# Side-chain changes in a minibinder for a tail terminator protein

The target is the tail terminator protein from Ermolyevavirinae.

Target sequence: MTHRASIRDKIVEVMKQELSDQNLDKYYTDIDMNVHNKNLYLDQVETFPAITVGLGPERPEYQPGGFRWMFLTLTIRAYVKSEDRADEELELLIQDIKTFIDTHEDIEYTITTPQGAEKKYEATQMTVISINTDEGILHPMGIGEVAIEIRYPDRNVRFKR

Starting binder: SSKFAKKSRFLVFLGEELEYQLNMLEKADVSDDEFKERIDRLKKLADFLERVGFDGEFVDEMRSRINKLDAARN

Structure prediction before any mutation:
Amino acid sequence: MTHRASIRDKIVEVMKQELSDQNLDKYYTDIDMNVHNKNLYLDQVETFPAITVGLGPERPEYQPGGFRWMFLTLTIRAYVKSEDRADEELELLIQDIKTFIDTHEDIEYTITTPQGAEKKYEATQMTVISINTDEGILHPMGIGEVAIEIRYPDRNVRFKR
Amino acid sequence: SSKFAKKSRFLVFLGEELEYQLNMLEKADVSDDEFKERIDRLKKLADFLERVGFDGEFVDEMRSRINKLDAARN
């Protein structure tokens, strides 16, 4: 599995563990494992609340010696449905995502090389970069998006040792 | 490739969602109640995109297709 996919999948894995009924002293929402490692259309969301984590754009920052910091954007989308309180439930879930990001700045992940070897890396500086919502217009549904940025190490293969 | 490349990524997502859901409803064999629910959701999404100033030509096209589909159901 590649860097980008492994980072996404690790975020999904940790979100499932964190936003659970065991952590309701820290979070408002028990997501009940309903976190997805792909974008979904609204009709593909079978149960609510739901979170999706999708890959976004990436930019390099080149360093001496063929090293690059890669700044990966991920889109975290929140889905709620409530006849009376969709906008309130959405704001609570958005806050939970913010709390999650604020307390998980660094994430360890593993890639699998083409030769099948597993290598461990750390992605760092996970930060919220933007938040958008449907502003209540889709009631009884609510959709929001938290865009985040995370940094991971990479090498230009022409300089590998 | 997105035809909305200069727009907010979230608004582009909602525009793509609108078009996708409309395409699916045009092919769907669903009850009258489900059709009304889905057509109403499409109208609300188009209204939101118009309110926030998203691509006016796109929104006008989507409204036209939504209204045609709604009328054809009768």

All structures and outcomes here are computed predictions, not laboratory measurements.

## Helix 1 and the target's Tyr41, Asp43 and Arg77

What happens when the starting binder takes Phe10→Arg, Tyr20→Ile and Gln21→Ile together?

Predicted affinity is lower. In the starting design, Phe10 rests against the target's Asn132, Thr133, Ile143 and Glu145, Tyr20 lies on target Tyr41, and Gln21 hydrogen-bonds to target Asp43. The variant cannot be placed reliably, and no single change can be blamed. The starting design remains the template, meaning the best design so far, on which each step is made.

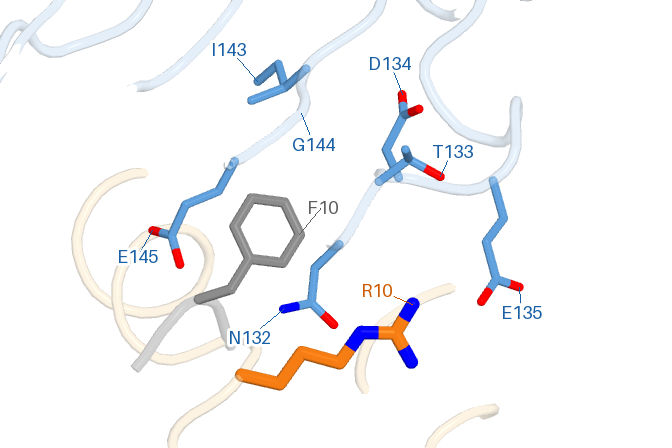
Phe10→Arg is overlaid on the earlier pose near target Asn132, Ile143 and Glu145, with the old side chain gray, the new one orange and target residues blue. These views use one predicted model apiece and draw its polar contacts as dashes; the discussion ignores those that don't recur across predictions.

How does Gln21→Lys fare by itself?

It gives a poorer predicted binder. Lysine might seem a natural partner for target Asp43, which the glutamine hydrogen-bonds to, but the modelled complex is too uncertain to show a salt bridge or explain the loss.

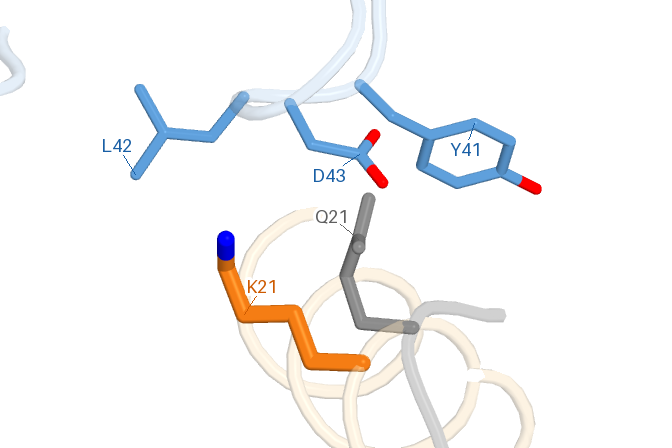
Gln21→Lys is shown beside target Tyr41, Leu42 and Asp43.

What does Tyr20→His do, one position earlier?

This change is predicted to improve binding. Histidine keeps the contact with target Tyr41 and adds a hydrogen bond to target Asp43. Its polar ring probably suits a spot where aromatic and acidic residues sit together. His20 enters the template.

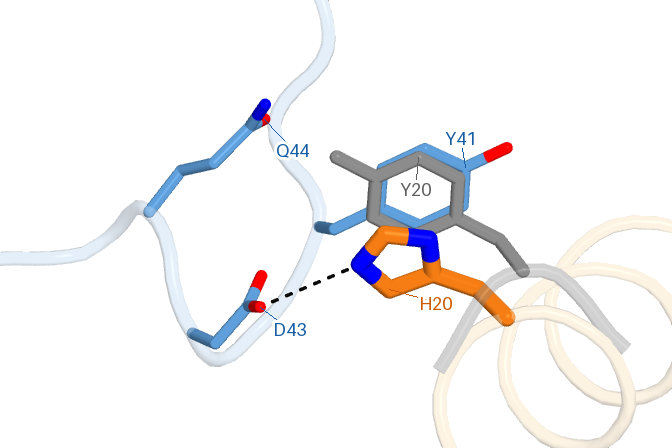
Tyr20→His is shown with target Tyr41, Asp43 and Gln44.

With His20 in place, what is the effect of Gln21→Arg?

Predicted affinity is far lower. Gln21 now only grazes target Leu42, and the arginine variant has no dependable pose, so the contacts do not explain the drop. Like lysine, arginine may be too long or too charged for this position.

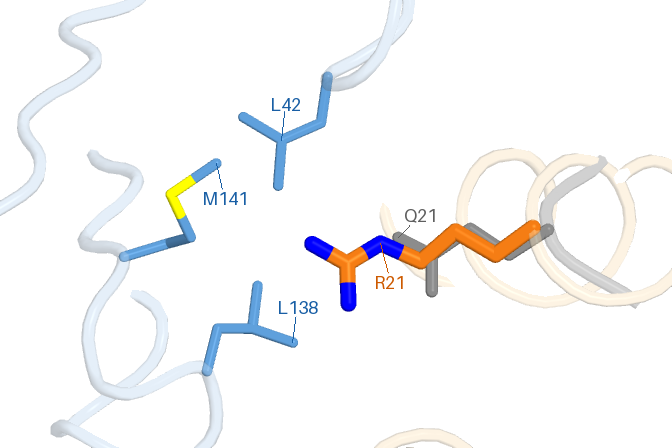
Gln21→Arg is shown near target Leu42, Leu138 and Met141.

What follows from Phe13→Asp, which trades a ring for an acid?

The change is expected to hurt. Phe13 lies against the target's strand residues Arg77 and Ile143. Aspartate gives up that packing and brings a negative charge close to target Glu145, which probably repels it. The binder's Arg41 also loses touch with target Leu138.

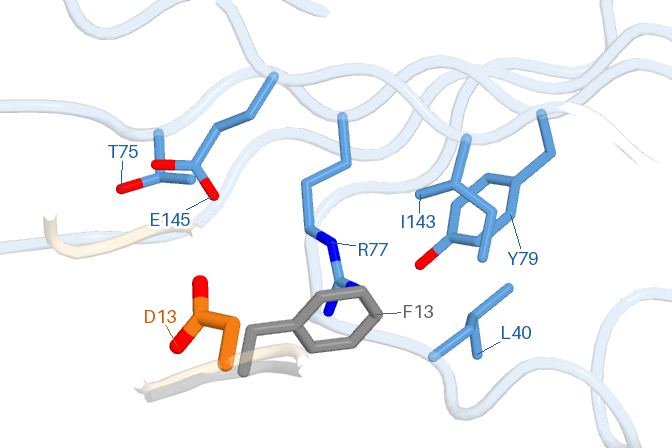
Phe13→Asp is shown among target Arg77, Ile143 and Glu145.

How does His20→Arg compare with the template?

The variant is a better predicted binder. Arginine still lies on target Tyr41, and it forms a salt bridge with target Asp43 where histidine made a hydrogen bond. Its long chain and charged tip seem to serve both neighbours. The binder's Phe13 and Glu16 also gain contacts with target Tyr41, as Met24 does with target Asp43. Arg20 is carried forward.

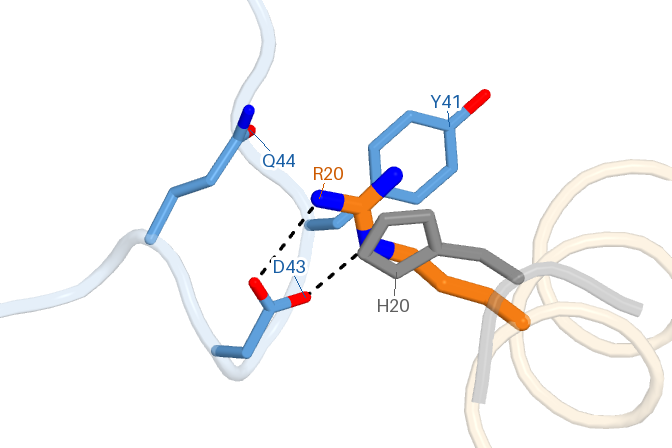
His20→Arg is shown with target Tyr41, Asp43 and Gln44.

## Helix 1 against the target's strands

What does the flexible, nonpolar replacement Phe13→Met do?

It is predicted to impair binding. The ring now touches target Tyr41, Arg77, Tyr79 and Ile143, whereas methionine reaches only Arg77. The hydrogen bond from binder Glu16 to target Tyr41 goes too, and contacts gained elsewhere apparently do not compensate in this template.

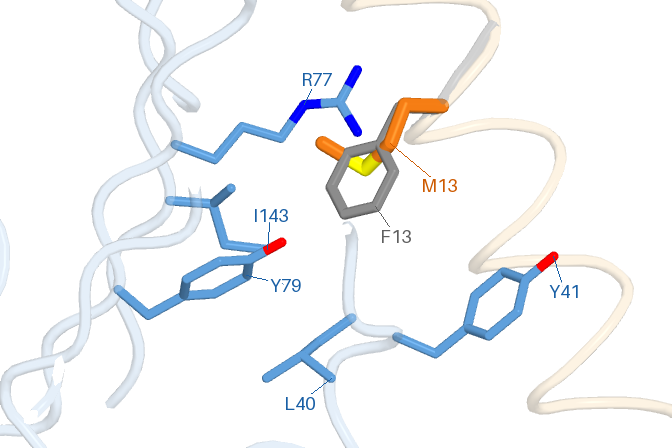
Phe13→Met is shown among target Tyr41, Arg77, Tyr79 and Ile143.

And Phe13→Ala?

This is a far poorer predicted binder. Alanine only brushes target Arg77, leaving the rest of the ring's contacts unmade, and binder Glu17 ends up near the like charge of target Asp43. The larger loss than with methionine suggests that position 13 needs bulk.

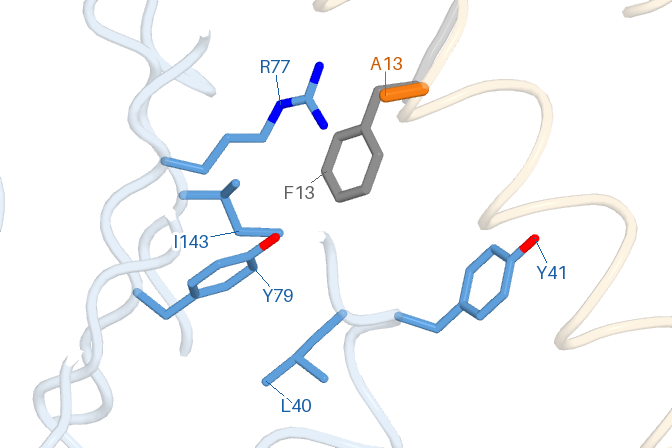
Phe13→Ala is shown against target Tyr41, Arg77, Tyr79 and Ile143.

One helical turn earlier, what comes of Phe10→Gln?

Predicted affinity falls. Glutamine leaves the ring's site on target Asn132, Thr133, Ile143 and Glu145 and touches target Ser130 instead. The binder shifts, its Phe13 moving from target Tyr41 and Tyr79 toward Asn132 and Thr133. A ring at position 10 thus appears to help set where the helix lies.

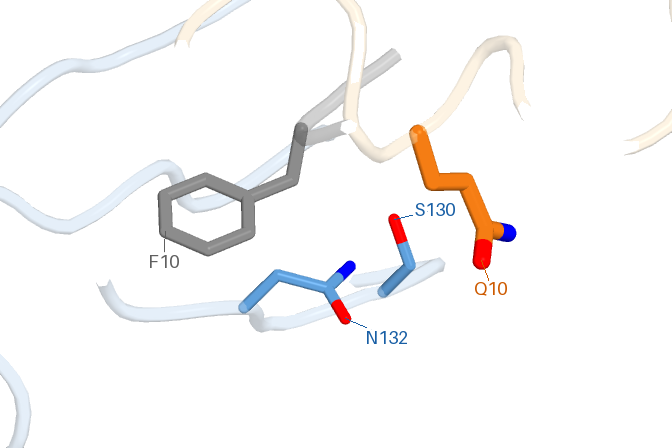
Phe10→Gln is shown near target Ser130 and Asn132, with the old binder overlaid on the new pose.

What results from pairing Arg9→Ser in helix 1 with Val52→Lys in helix 2?

The pair is predicted to be advantageous. Arg9 leans on target Pro57, while the smaller serine hydrogen-bonds to target Glu145. Val52 has no consistent partner, but lysine reaches target Glu135 to form a salt bridge. Both changes engage acidic side chains, and their contributions cannot be separated. Both join the template.

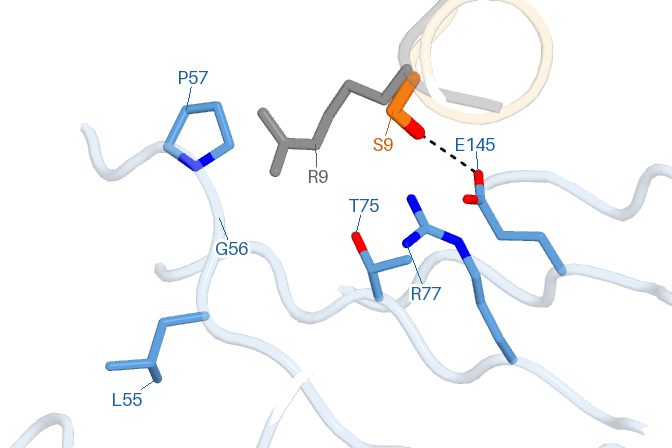
Arg9→Ser is shown with target Pro57, Arg77 and Glu145.

How do Phe10→Tyr and Met24→Lys fare together?

Predicted affinity is about the same. Tyrosine keeps most of the ring's packing and adds hydrogen bonds to the backbone of target Asp134 and Ile143. Lys24 turns a packing contact with target Asp43 into a salt bridge. The cost of taking polar groups out of water may offset these bonds. Neither change is kept.

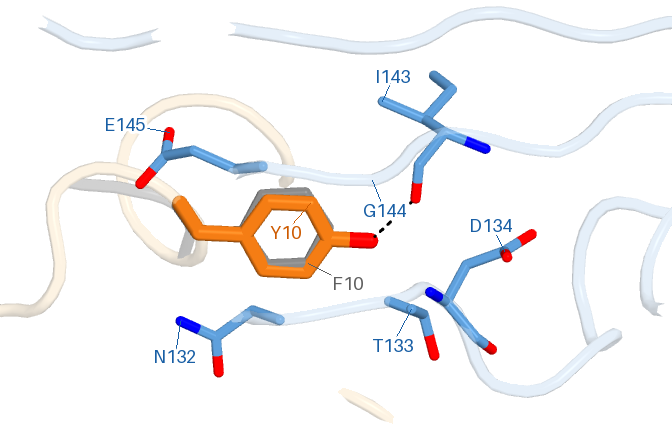
Phe10→Tyr is shown among target Asn132, Asp134, Ile143 and Glu145.

## Around the target's loop from Asp134 to Leu138

What is the effect of Leu14→Phe in helix 1?

It is predicted to be severely damaging. Leucine only skims target Leu138, while phenylalanine presses against target Asp134, Leu138 and Ile143. However, binder Phe13 loses target Tyr41 and Tyr79, and binder Glu16 loses its hydrogen bond to that same Tyr41. The larger ring probably gains its contacts by displacing its neighbours.

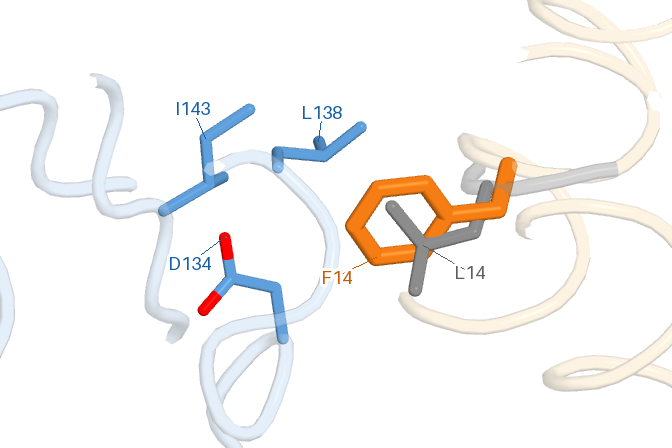
Leu14→Phe is shown beside target Asp134, Leu138 and Ile143.

On helix 2, what does Phe48→Leu do?

The result is a poorer predicted binder. Phe48 spans target Asp134, Glu135 and Ile137. Leucine keeps the outer contacts but misses Glu135, which suggests that it covers too little of the loop.

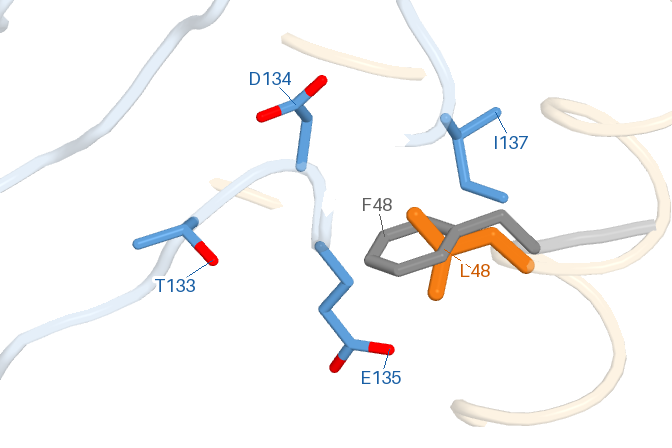
Phe48→Leu is shown against target Asp134, Glu135 and Ile137.

What if Phe10→Arg is combined with Phe48→Met?

The pair is predicted to be tolerated, with no clear gain, so the template stays. Methionine reaches the same loop residues as Phe48. Arg10 leaves the ring's site for target Ser130, binder Phe13 moves onto target Asn132 and Gly144, and binder Ser9 loses its hydrogen bond. The contacts do not explain why this rearrangement is tolerated when a similar one with Gln10 is not.

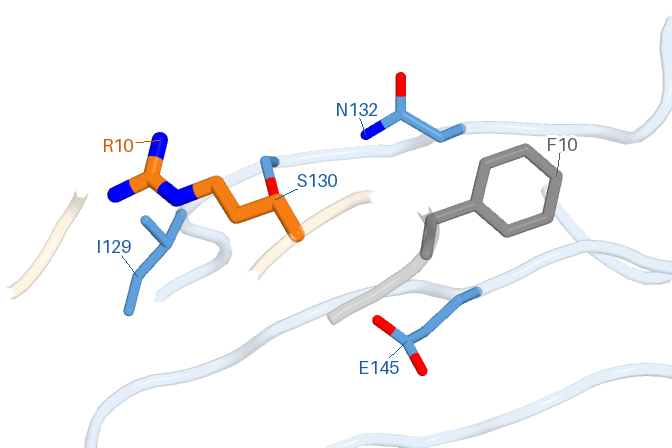
Phe10→Arg is shown near target Ser130, Asn132 and Glu145, with the old binder overlaid on the new pose.

How does Phe48→Ala fare?

Predicted affinity is much lower. Alanine retains only a faint contact with target Ile137, and binder Phe10 loses target Gly144. Taken with leucine and methionine, this suggests that reach across the loop matters more than aromatic character at position 48.

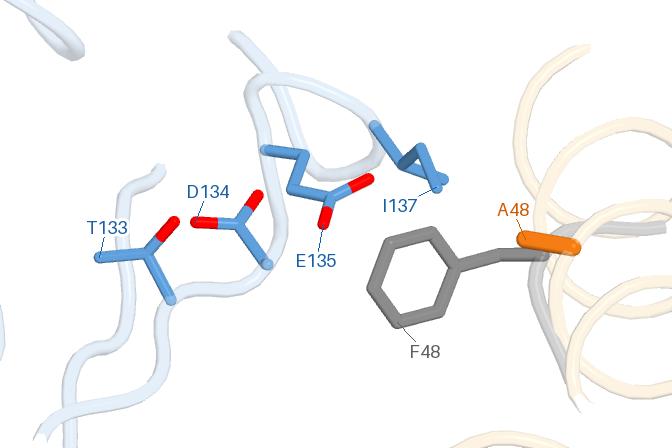
Phe48→Ala is shown beside target Asp134, Glu135 and Ile137.

## Across the binder's helices

What happens with Phe13→Met, Arg20→His and Leu45→Met in one step?

Together they are expected to help, and all three enter the template. Met13 keeps only target Arg77 of the ring's partners. His20 lies on target Tyr41 and Asp43, with a hydrogen bond replacing the salt bridge. Met45 touches target Ile137 and Leu138, as leucine does, and binder Arg41 gains target Met141.

Compared singly in earlier templates, Met13 and His20 each give lower predicted affinity than Phe13 and Arg20. Met45 is not tested alone, however, so the gain belongs to the combination, and the contacts do not fully account for it.

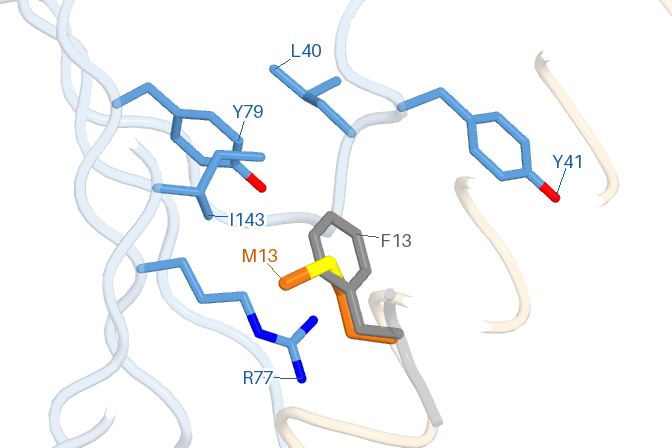
Phe13→Met is shown with target Tyr41, Arg77, Tyr79 and Ile143.

What does Ile66→Val do in helix 3?

Predicted binding is essentially unchanged. Neither side chain makes lasting contact with the target, so this small trim probably leaves the interface undisturbed. The template keeps Ile66.

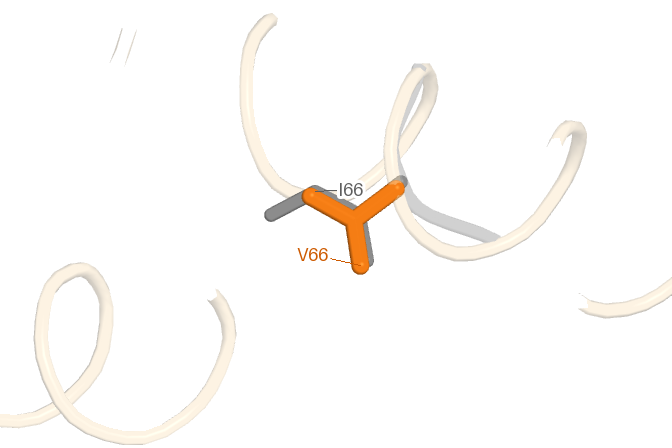
Ile66→Val is shown with no target residue close enough to draw.

What comes of Met45→Tyr together with Phe48→Tyr?

They are predicted to impair binding greatly. Tyr45 keeps target Leu138 but loses Ile137. Tyr48 hydrogen-bonds to the backbone of target Thr133 but no longer covers Asp134. Binder Arg41 also parts from target Leu138 and Met141. Two tyrosines may crowd the loop, though neither can be blamed alone, and the template stands.

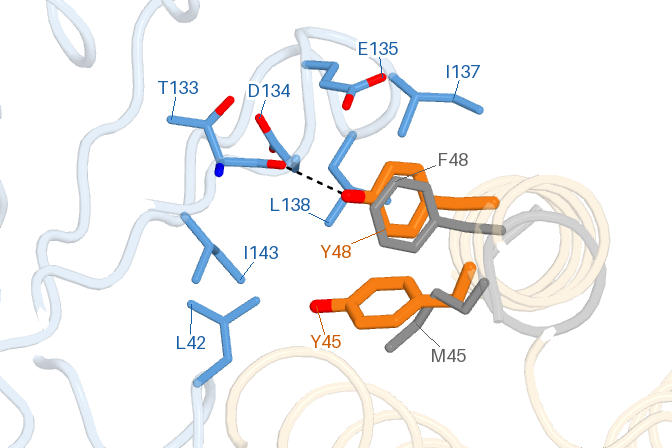
Met45→Tyr and Phe48→Tyr are shown with target Thr133, Asp134, Glu135, Ile137 and Leu138.

## What the target wants from a binder

The best design of the series is a far better predicted binder than the start. It carries Arg9→Ser, Phe13→Met, Tyr20→His, Leu45→Met and Val52→Lys.

Its sequence: SSKFAKKSSFLVMLGEELEHQLNMLEKADVSDDEFKERIDRLKKMADFLERKGFDGEFVDEMRSRINKLDAARN

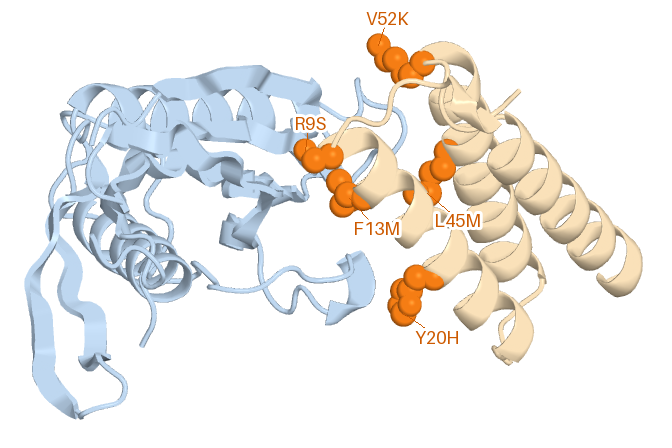
The final complex is shown with the target pale blue, the binder pale orange and side chains that differ from the start as orange spheres.

Along helix 1, the predictions favor an aromatic ring at position 10 against the target's strands, and a bulky nonpolar residue at 13 against target Arg77, either phenylalanine or, in the right combination, methionine. Glu17 lies on target Tyr41 and hydrogen-bonds to the backbone of target Leu42. At 20 they favor histidine or arginine, which touch target Tyr41 while bonding to Asp43.

Along helix 2, they favor nonpolar side chains that span the target's loop, as Met45 and Phe48 do, with Arg41 resting on target Leu138 and Met141. The best design also supplies partners for the target's acids: Arg51 and Lys52 for Glu135, and helix 1's Ser9 for Glu145. Ser9 and Lys52 are supported only as a pair.

The predictions disfavor alanine at binder position 13 or 48, aspartate at 13, leucine at 48, glutamine at 10, lysine or arginine at 21, phenylalanine at 14, and paired tyrosines at 45 and 48. Added contacts do not ensure higher predicted affinity, so each change is best judged together with what its neighbours gain or lose.